Reshaping a minibinder against homoserine dehydrogenase

The target is homoserine dehydrogenase from Pseudomonadota, possibly a single domain of it: MTVVKSVSIADIAIVGLGDVGTRFLEEMLRLKDRGIRIVSVAETEDTPGRRLAAEQGIPLKTLDEIVAKGHTVDVIFDLTGSLSLRRMLREKMIETGNRHTIIAPETMARLLWAVVTDEVLDDAGHVRGY

Its site is a hydrophobic patch of helix and strand, bordered by arginines. The starting binder has 64 residues, forming two helices and a tail: SAEEEAIRRRYEAALRAQLRVIAEDRLERAGGGDPELAEELRRKTEAALERFREDFREHPEDYQ

The predicted pose of the binder on its target:
Amino acid sequence: MTVVKSVSIADIAIVGLGDVGTRFLEEMLRLKDRGIRIVSVAETEDTPGRRLAAEQGIPLKTLDEIVAKGHTVDVIFDLTGSLSLRRMLREKMIETGNRHTIIAPETMARLLWAVVTDEVLDDAGHVRGY
Amino acid sequence: SAEEEAIRRRYEAALRAQLRVIAEDRLERAGGGDPELAEELRRKTEAALERFREDFREHPEDYQ
């Protein structure tokens, strides 16, 4: 049974697990029990975020696989910084007829990040976010 | 256009839902019942939504 009353259920995919994507993954994993699920990730290199996803049992998928399952993915966070990859994702959404999934730009992830963490704190051992 | 507005509404709804989850998590981690933190998180959430609306207006090509 979906618990709609307490939190929205959002199934997300993260494309790009470089420095930004890895940190975004780390923070979003803290929310998994609150109705935000990371259902897949895409990363071609062996990065810390890719290893973290594997440790958490999050499937590594290709872009085609992520887009083809559009009804099961609500938001794709494109954190690659690649305009060509973002265009490719749009083309794949059209080709598959996926009208459900949104492709969130890095700006949207950064807006979430600003609320998750307190960016005014330095890194002298202080806890991020309050 | 009507299509652009529909896209903005979809993105904003998703952002708002996720911001709410984040704010609820932060309040719980702070022990709950912290009205000053709750008010600050409400202000941050509204600021983030306003910033999103501005970014959508200025860079609609980034949203699809």

Everything said here about structures and binding comes from computation, not measurement. Each step alters the template, meaning the best design so far. Replaced residues are always the binder's, and their partners are marked as the target's.

What follows from Arg29 to Lys, Ala48 to Ile and Asp55 to Tyr? Arg29, in the first helix, lies near target Arg30; in the second, Ala48 grazes target Leu111 and Val115, and Asp55 meets target Thr107. Predicted binding is much weaker. Lys29 loses steady contact, while Ile48 and Tyr55 both pack against target Leu111, which leaves the loss unexplained.

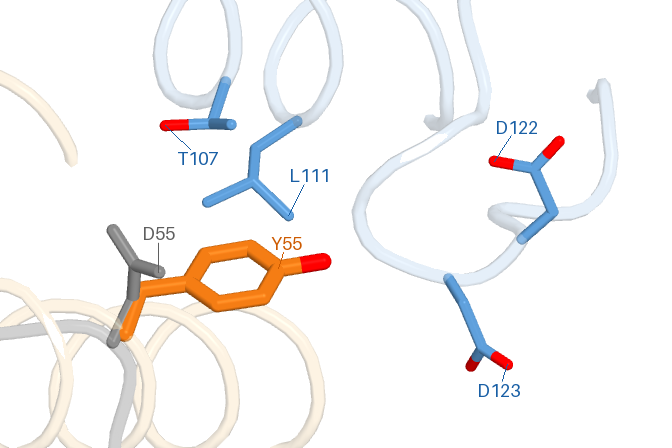
Asp55 to Tyr near target Thr107 and Leu111, with the old side chain gray, the new one orange and target residues blue. Each close-up shows one of several predicted models, with close polar atoms joined by dashes; some don't hold up in repeat predictions, and the text doesn't count them.

How do Leu15 to Arg, Leu19 to Met and Glu28 to Asp fare? These first-helix leucines cover target Met108, Leu112 and Val115, and Glu28 forms a salt bridge with target Arg34. The variant scores far below the template and cannot be placed reliably. Burying a charge at position 15 is a plausible cause.

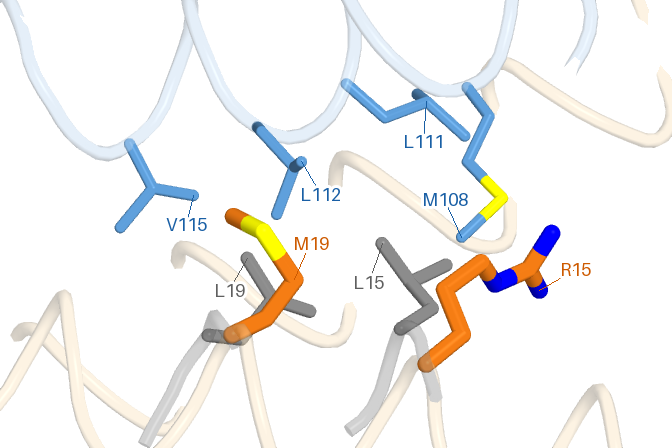
Leu15 to Arg and Leu19 to Met, overlaid on the earlier pose beside target Met108, Leu112 and Val115.

In the tail, Tyr63 rests on target Pro105. What does Tyr63 to Trp do? It gives a poorer predicted binder. The larger ring adds target Thr107 and Met108, but binder Asp55 and Asp62 lose their packing, perhaps outweighing that gain.

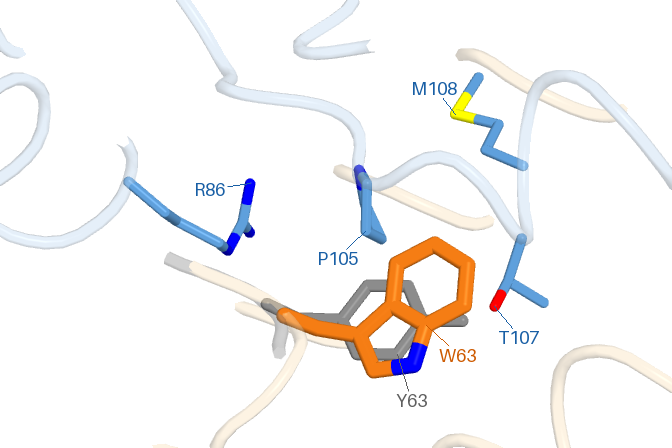
Tyr63 to Trp beside target Pro105, Thr107 and Met108.

Neighbouring Asp62 touches target Pro105 and hydrogen-bonds through its backbone to target Arg86. Does Asp62 to Asn matter? Predicted binding is about the same, and the template stays. Both contacts survive, suggesting that neither needs the charge.

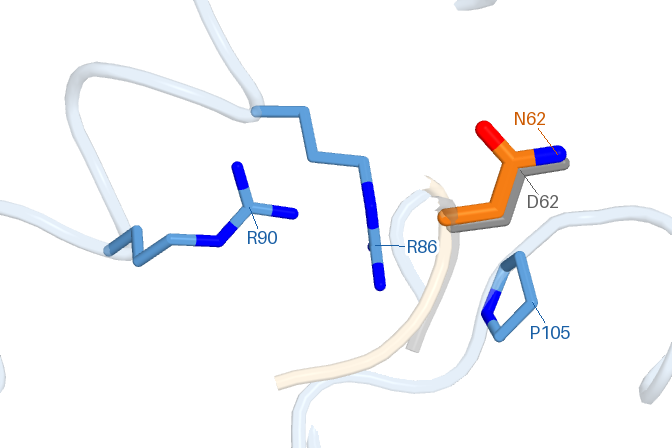
Asp62 to Asn with target Arg86, Arg90 and Pro105.

Ala14, in the first helix, only brushes target Val75, Ile102 and Met108. What comes of Ala14 to Leu? The design scores far below the template. Leucine packs against target Val75 and Ile102, so the contacts offer no explanation, though the bulk might disturb how the helix sits.

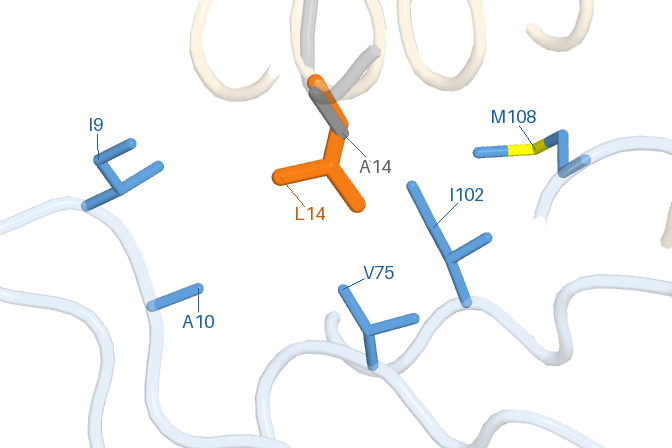
Ala14 to Leu facing target Val75, Ile102 and Met108.

What about Gln18 to Asn, Ala48 to Leu and Gln64 to Arg? Gln18 lies against target Ile36 and Leu112, while the other two make only glancing contact. Predicted binding is far weaker, with no dependable pose. Asparagine may be too short to keep the packing, but any of the three could be responsible.

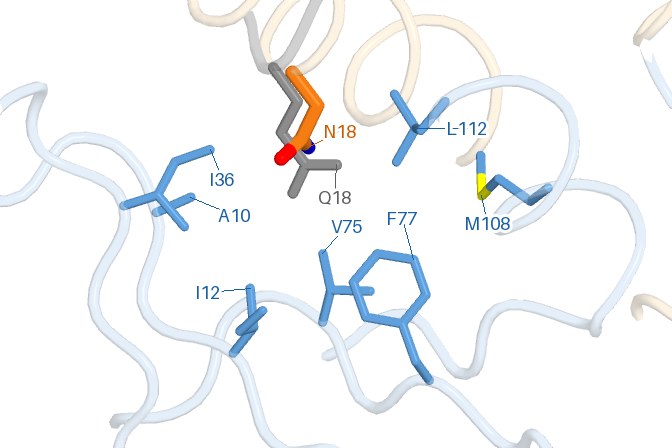
Gln18 to Asn among target Ile36, Phe77 and Leu112.

Leu19 spans target Leu112 and Val115, and Asp62 adjoins target Arg86 and Pro105. Where do Leu19 to Val and Asp62 to Trp lead? The result is a poorer predicted binder. Valine no longer reaches target Leu112, and tryptophan trades target Pro105 for Leu83, Thr107 and Tyr130. Either shift could be costly.

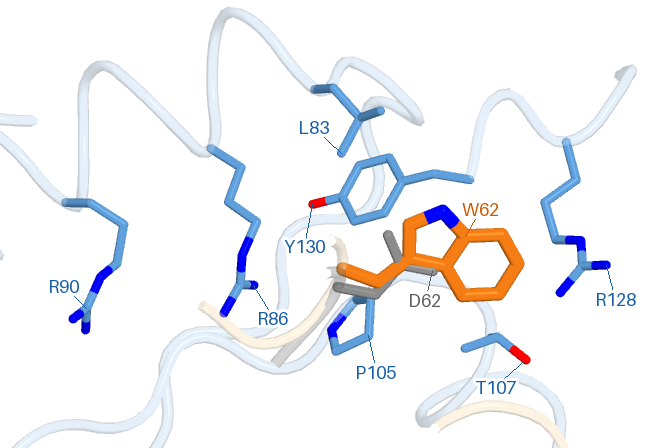
Asp62 to Trp with target Leu83, Pro105, Thr107 and Tyr130.

How does pairing Gln18 to His with Glu28 to Asp turn out, with the first on target Ile36 and Leu112 and the second on target Arg34? Predicted binding is stronger, and this becomes the template. Both positions keep their partners. A flat ring may fit more snugly, or a shorter acid may hold the salt bridge better; the step cannot separate them.

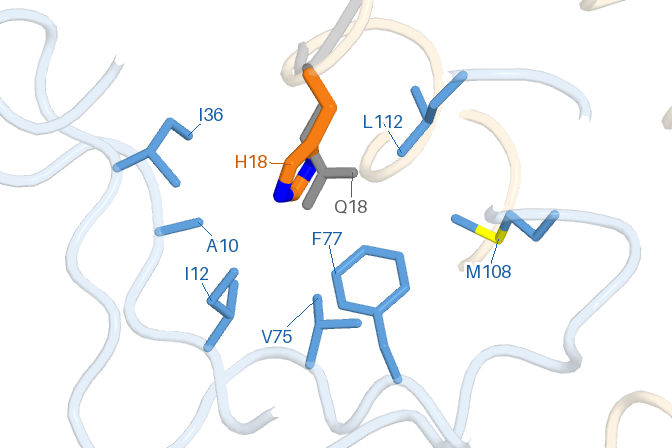
Gln18 to His among target Ile36, Phe77 and Leu112.

What happens with His18 to Val, Ala48 to Tyr and Tyr63 to Glu? His18 contacts target Ile36 and Leu112, Ala48 skims target Leu111 and Val115, and Tyr63 covers target Pro105. The variant scores far below the template, and its placement is uncertain. Removing two packed rings may be to blame, as may crowding at position 48.

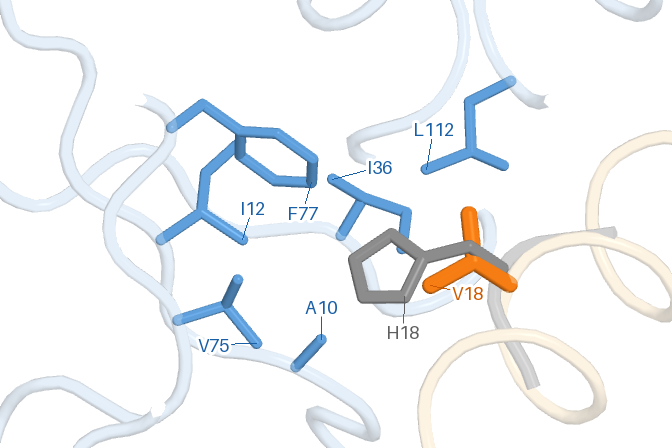
His18 to Val near target Ile36 and Leu112.

Tyr11, in the first helix, lies on target Ile102 and Ile103 and hydrogen-bonds to the latter's backbone. What does Tyr11 to His bring? It makes a better predicted binder and is carried forward. Histidine keeps the bond and packs against target Ile102, Ala104 and Met108. Binder Phe52 and Tyr63 also reach that methionine, suggesting that the smaller ring lets its neighbours settle closer.

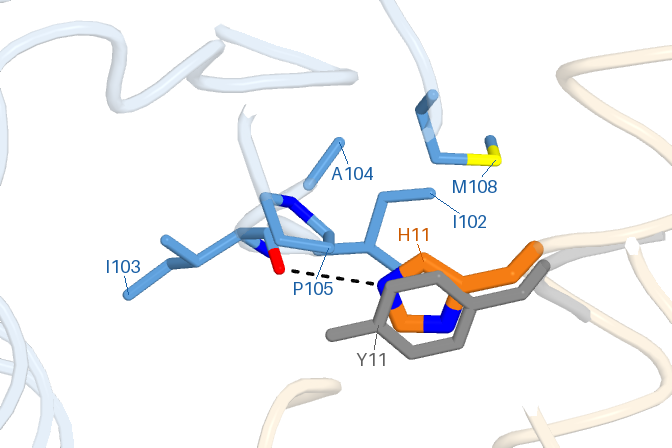
Tyr11 to His beside target Ile102, Ile103, Ala104 and Met108.

Thr45, in the second helix, has no lasting target contact. Does Thr45 to Val change anything? The design scores about level with the template and is not kept. Valine just grazes target Val115, probably too lightly to matter.

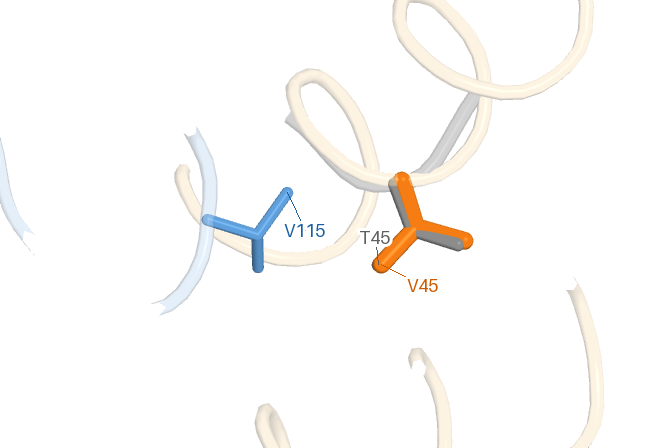
Thr45 to Val near target Val115.

How do Ile22 to Tyr, Arg26 to Lys and Tyr63 to Val perform? Ile22 sits on target Leu112, Val115 and Val116, Arg26 bonds to target Asp118 and the Val115 backbone, and Tyr63 covers target Pro105 and Met108. Predicted binding is much weaker. Tyr22 retains only target Val116, Lys26 keeps only the salt bridge, and Val63 scarcely makes contact, so the damage may be shared.

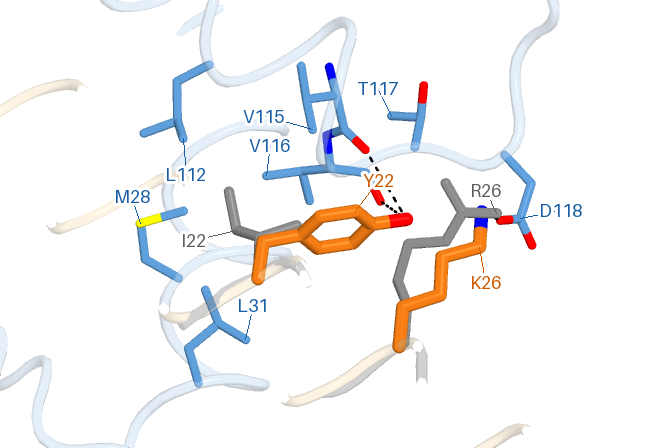
Ile22 to Tyr and Arg26 to Lys with target Leu112, Val115, Val116 and Asp118.

What results from His11 to Trp with Glu40 to Ile? His11 bonds to the backbone of target Ile103, and Glu40, in the second helix, lies near the like charge of target Asp118. This is a far poorer predicted binder. Ile40 has no steady partner. Tryptophan packs broadly, but both it and binder Gln64 lack the earlier bonds to target Ile103, hinting that bulk displaces the tail.

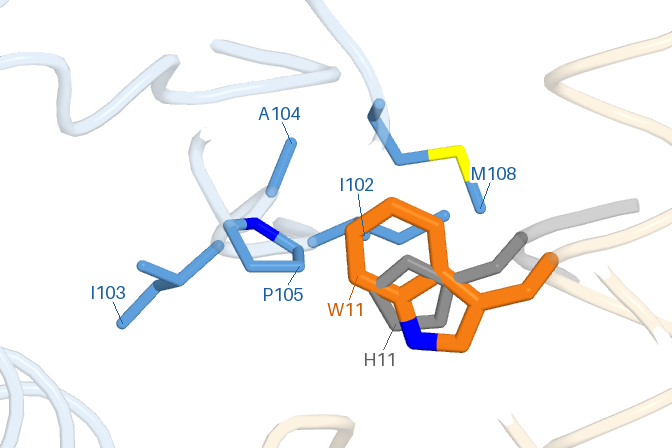
His11 to Trp beside target Ile102, Ile103, Pro105 and Met108.

And Ala14 to Tyr, Arg26 to Tyr and Gln64 to Leu? Ala14 brushes target Val75 and Ile102, Arg26 holds target Val115 and Asp118, and Gln64 bonds to target Arg86, Arg90 and Ile103. The combination scores below the template. Tyr14 packs against target Ala10, Val75, Phe77 and Met108, but positions 26 and 64 give up most of their polar bonds, which may cost more than the packing repays.

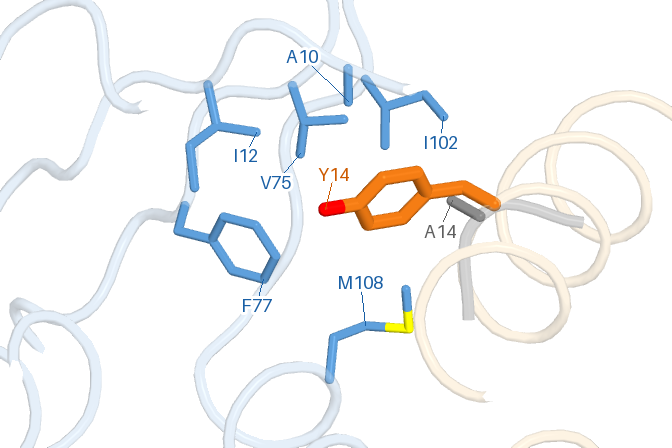
Ala14 to Tyr among target Ala10, Val75, Phe77 and Met108.

What does Leu19 to Val do alone, where leucine touches target Leu112 and Val115? Predicted binding is essentially unchanged, and leucine stays. Valine loses target Leu112, while binder Lys44 gains target Ala114 and Val115, possibly compensating. This points to Asp62 to Trp as the earlier pair's problem, though the template has since changed.

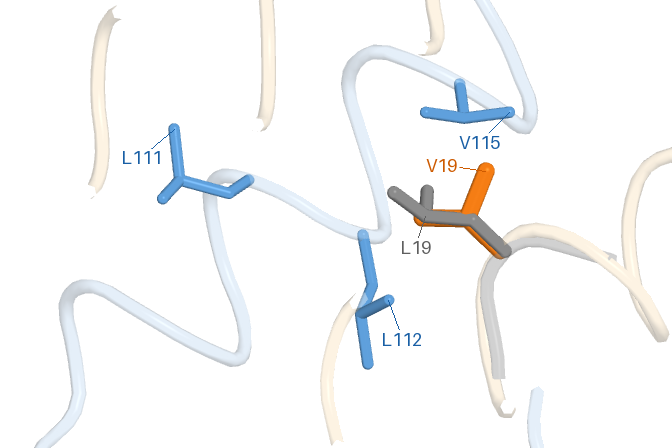
Leu19 to Val facing target Leu111, Leu112 and Val115.

Arg51, in the second helix, leans on target Leu111. What is the effect of reversing its charge, Arg51 to Glu? The two designs score about alike, so the template stands. Glutamate touches the same leucine, suggesting that the side chain's carbon stem matters more than its charge.

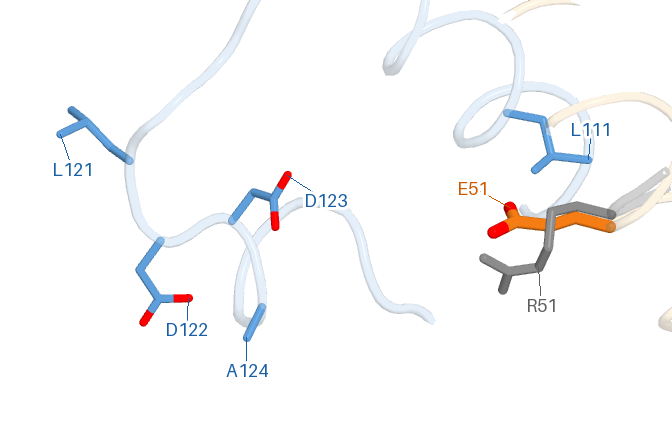
Arg51 to Glu near target Leu111, Asp122 and Asp123.

How do Ala6 to Arg, Arg10 to Ala and Tyr63 to Trp work together? Early in the first helix, Ala6 has no steady partner and Arg10 engages target Ile102 and the His100 backbone; Tyr63 covers target Pro105 and Met108. Predicted binding is stronger, and all three enter the template. Arg6 bonds to the backbone of target Arg99 despite their like charges, and binder Glu3 gains a salt bridge there. Binder Ala10 keeps little contact, while Trp63 adds target Thr107. Since tryptophan alone scored lower earlier, the gain probably depends on its companions or the altered template.

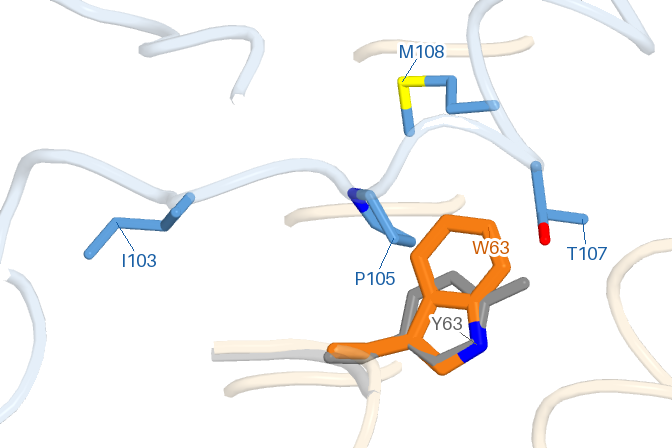
Tyr63 to Trp with target Ile103, Pro105, Thr107 and Met108.

Binder Ala10 grazes target Ile102, and His11 nestles against target Ile102, Ala104 and Met108. What do Ala10 to Trp and His11 to Phe yield? They give a much poorer predicted binder. Trp10 packs against target Val7 and Ile102, Phe11 keeps only the latter, and binder His18 moves from target Ile36 to Ile9. The larger rings may shift the helix.

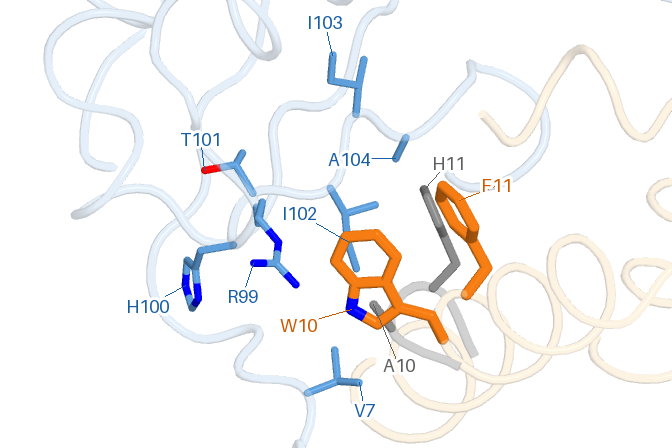
Ala10 to Trp and His11 to Phe near target Val7, Ile102 and Ala104.

What of His11 to Val, Asp25 to Glu and Trp63 to Met? Both rings touch target Met108, while Asp25 rests on target Leu31 and pairs with target Arg34. The variant scores far below the template, with no trustworthy pose. Losing both rings may undo the packing around the methionine, though no replacement is tested alone.

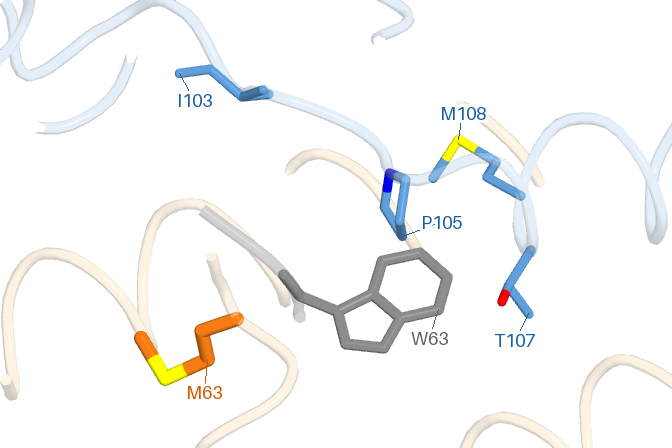
Trp63 to Met, overlaid on the earlier pose beside target Pro105, Thr107 and Met108.

The best design carries Ala6 to Arg, Arg10 to Ala, Tyr11 to His, Gln18 to His, Glu28 to Asp and Tyr63 to Trp. Its interface is confidently modelled, and its predicted binding is far stronger than at the start. Its sequence is: SAEEERIRRAHEAALRAHLRVIAEDRLDRAGGGDPELAEELRRKTEAALERFREDFREHPEDWQ

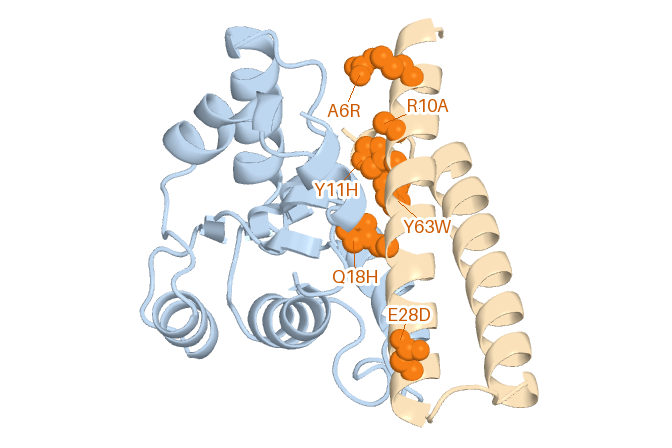
The final complex, with the target pale blue, the binder pale orange and side chains that differ from the start as orange spheres.

The predictions favor a first helix that lays aliphatic side chains at positions 15, 19, 21 and 22 across target Leu31, Ile36, Met108, Leu112, Val115 and Val116. Histidine at 11 is the one gain traced to a single replacement, and histidine also suits 18. Around this core, the favored binder offers acids at 25 and 28 to target Arg34, Arg26 to target Asp118 and the Val115 backbone, and Glu3 and Arg6 to target Arg99. Its tail puts an aromatic ring at 63 on target Pro105 and Met108, with Gln64 along target Ile103.

The models tolerate valine at 19 or 45, glutamate at 51 and asparagine at 62. They disfavor enlarging Ala14 and, on the less certain evidence of combined replacements, charge at 15, bulk at 22 or 48, purely hydrophobic or oversized side chains at 11, and loss of Arg26 or the ring at 63. Larger side chains often add contacts while weakening predicted binding, so close fit appears to count for more than size.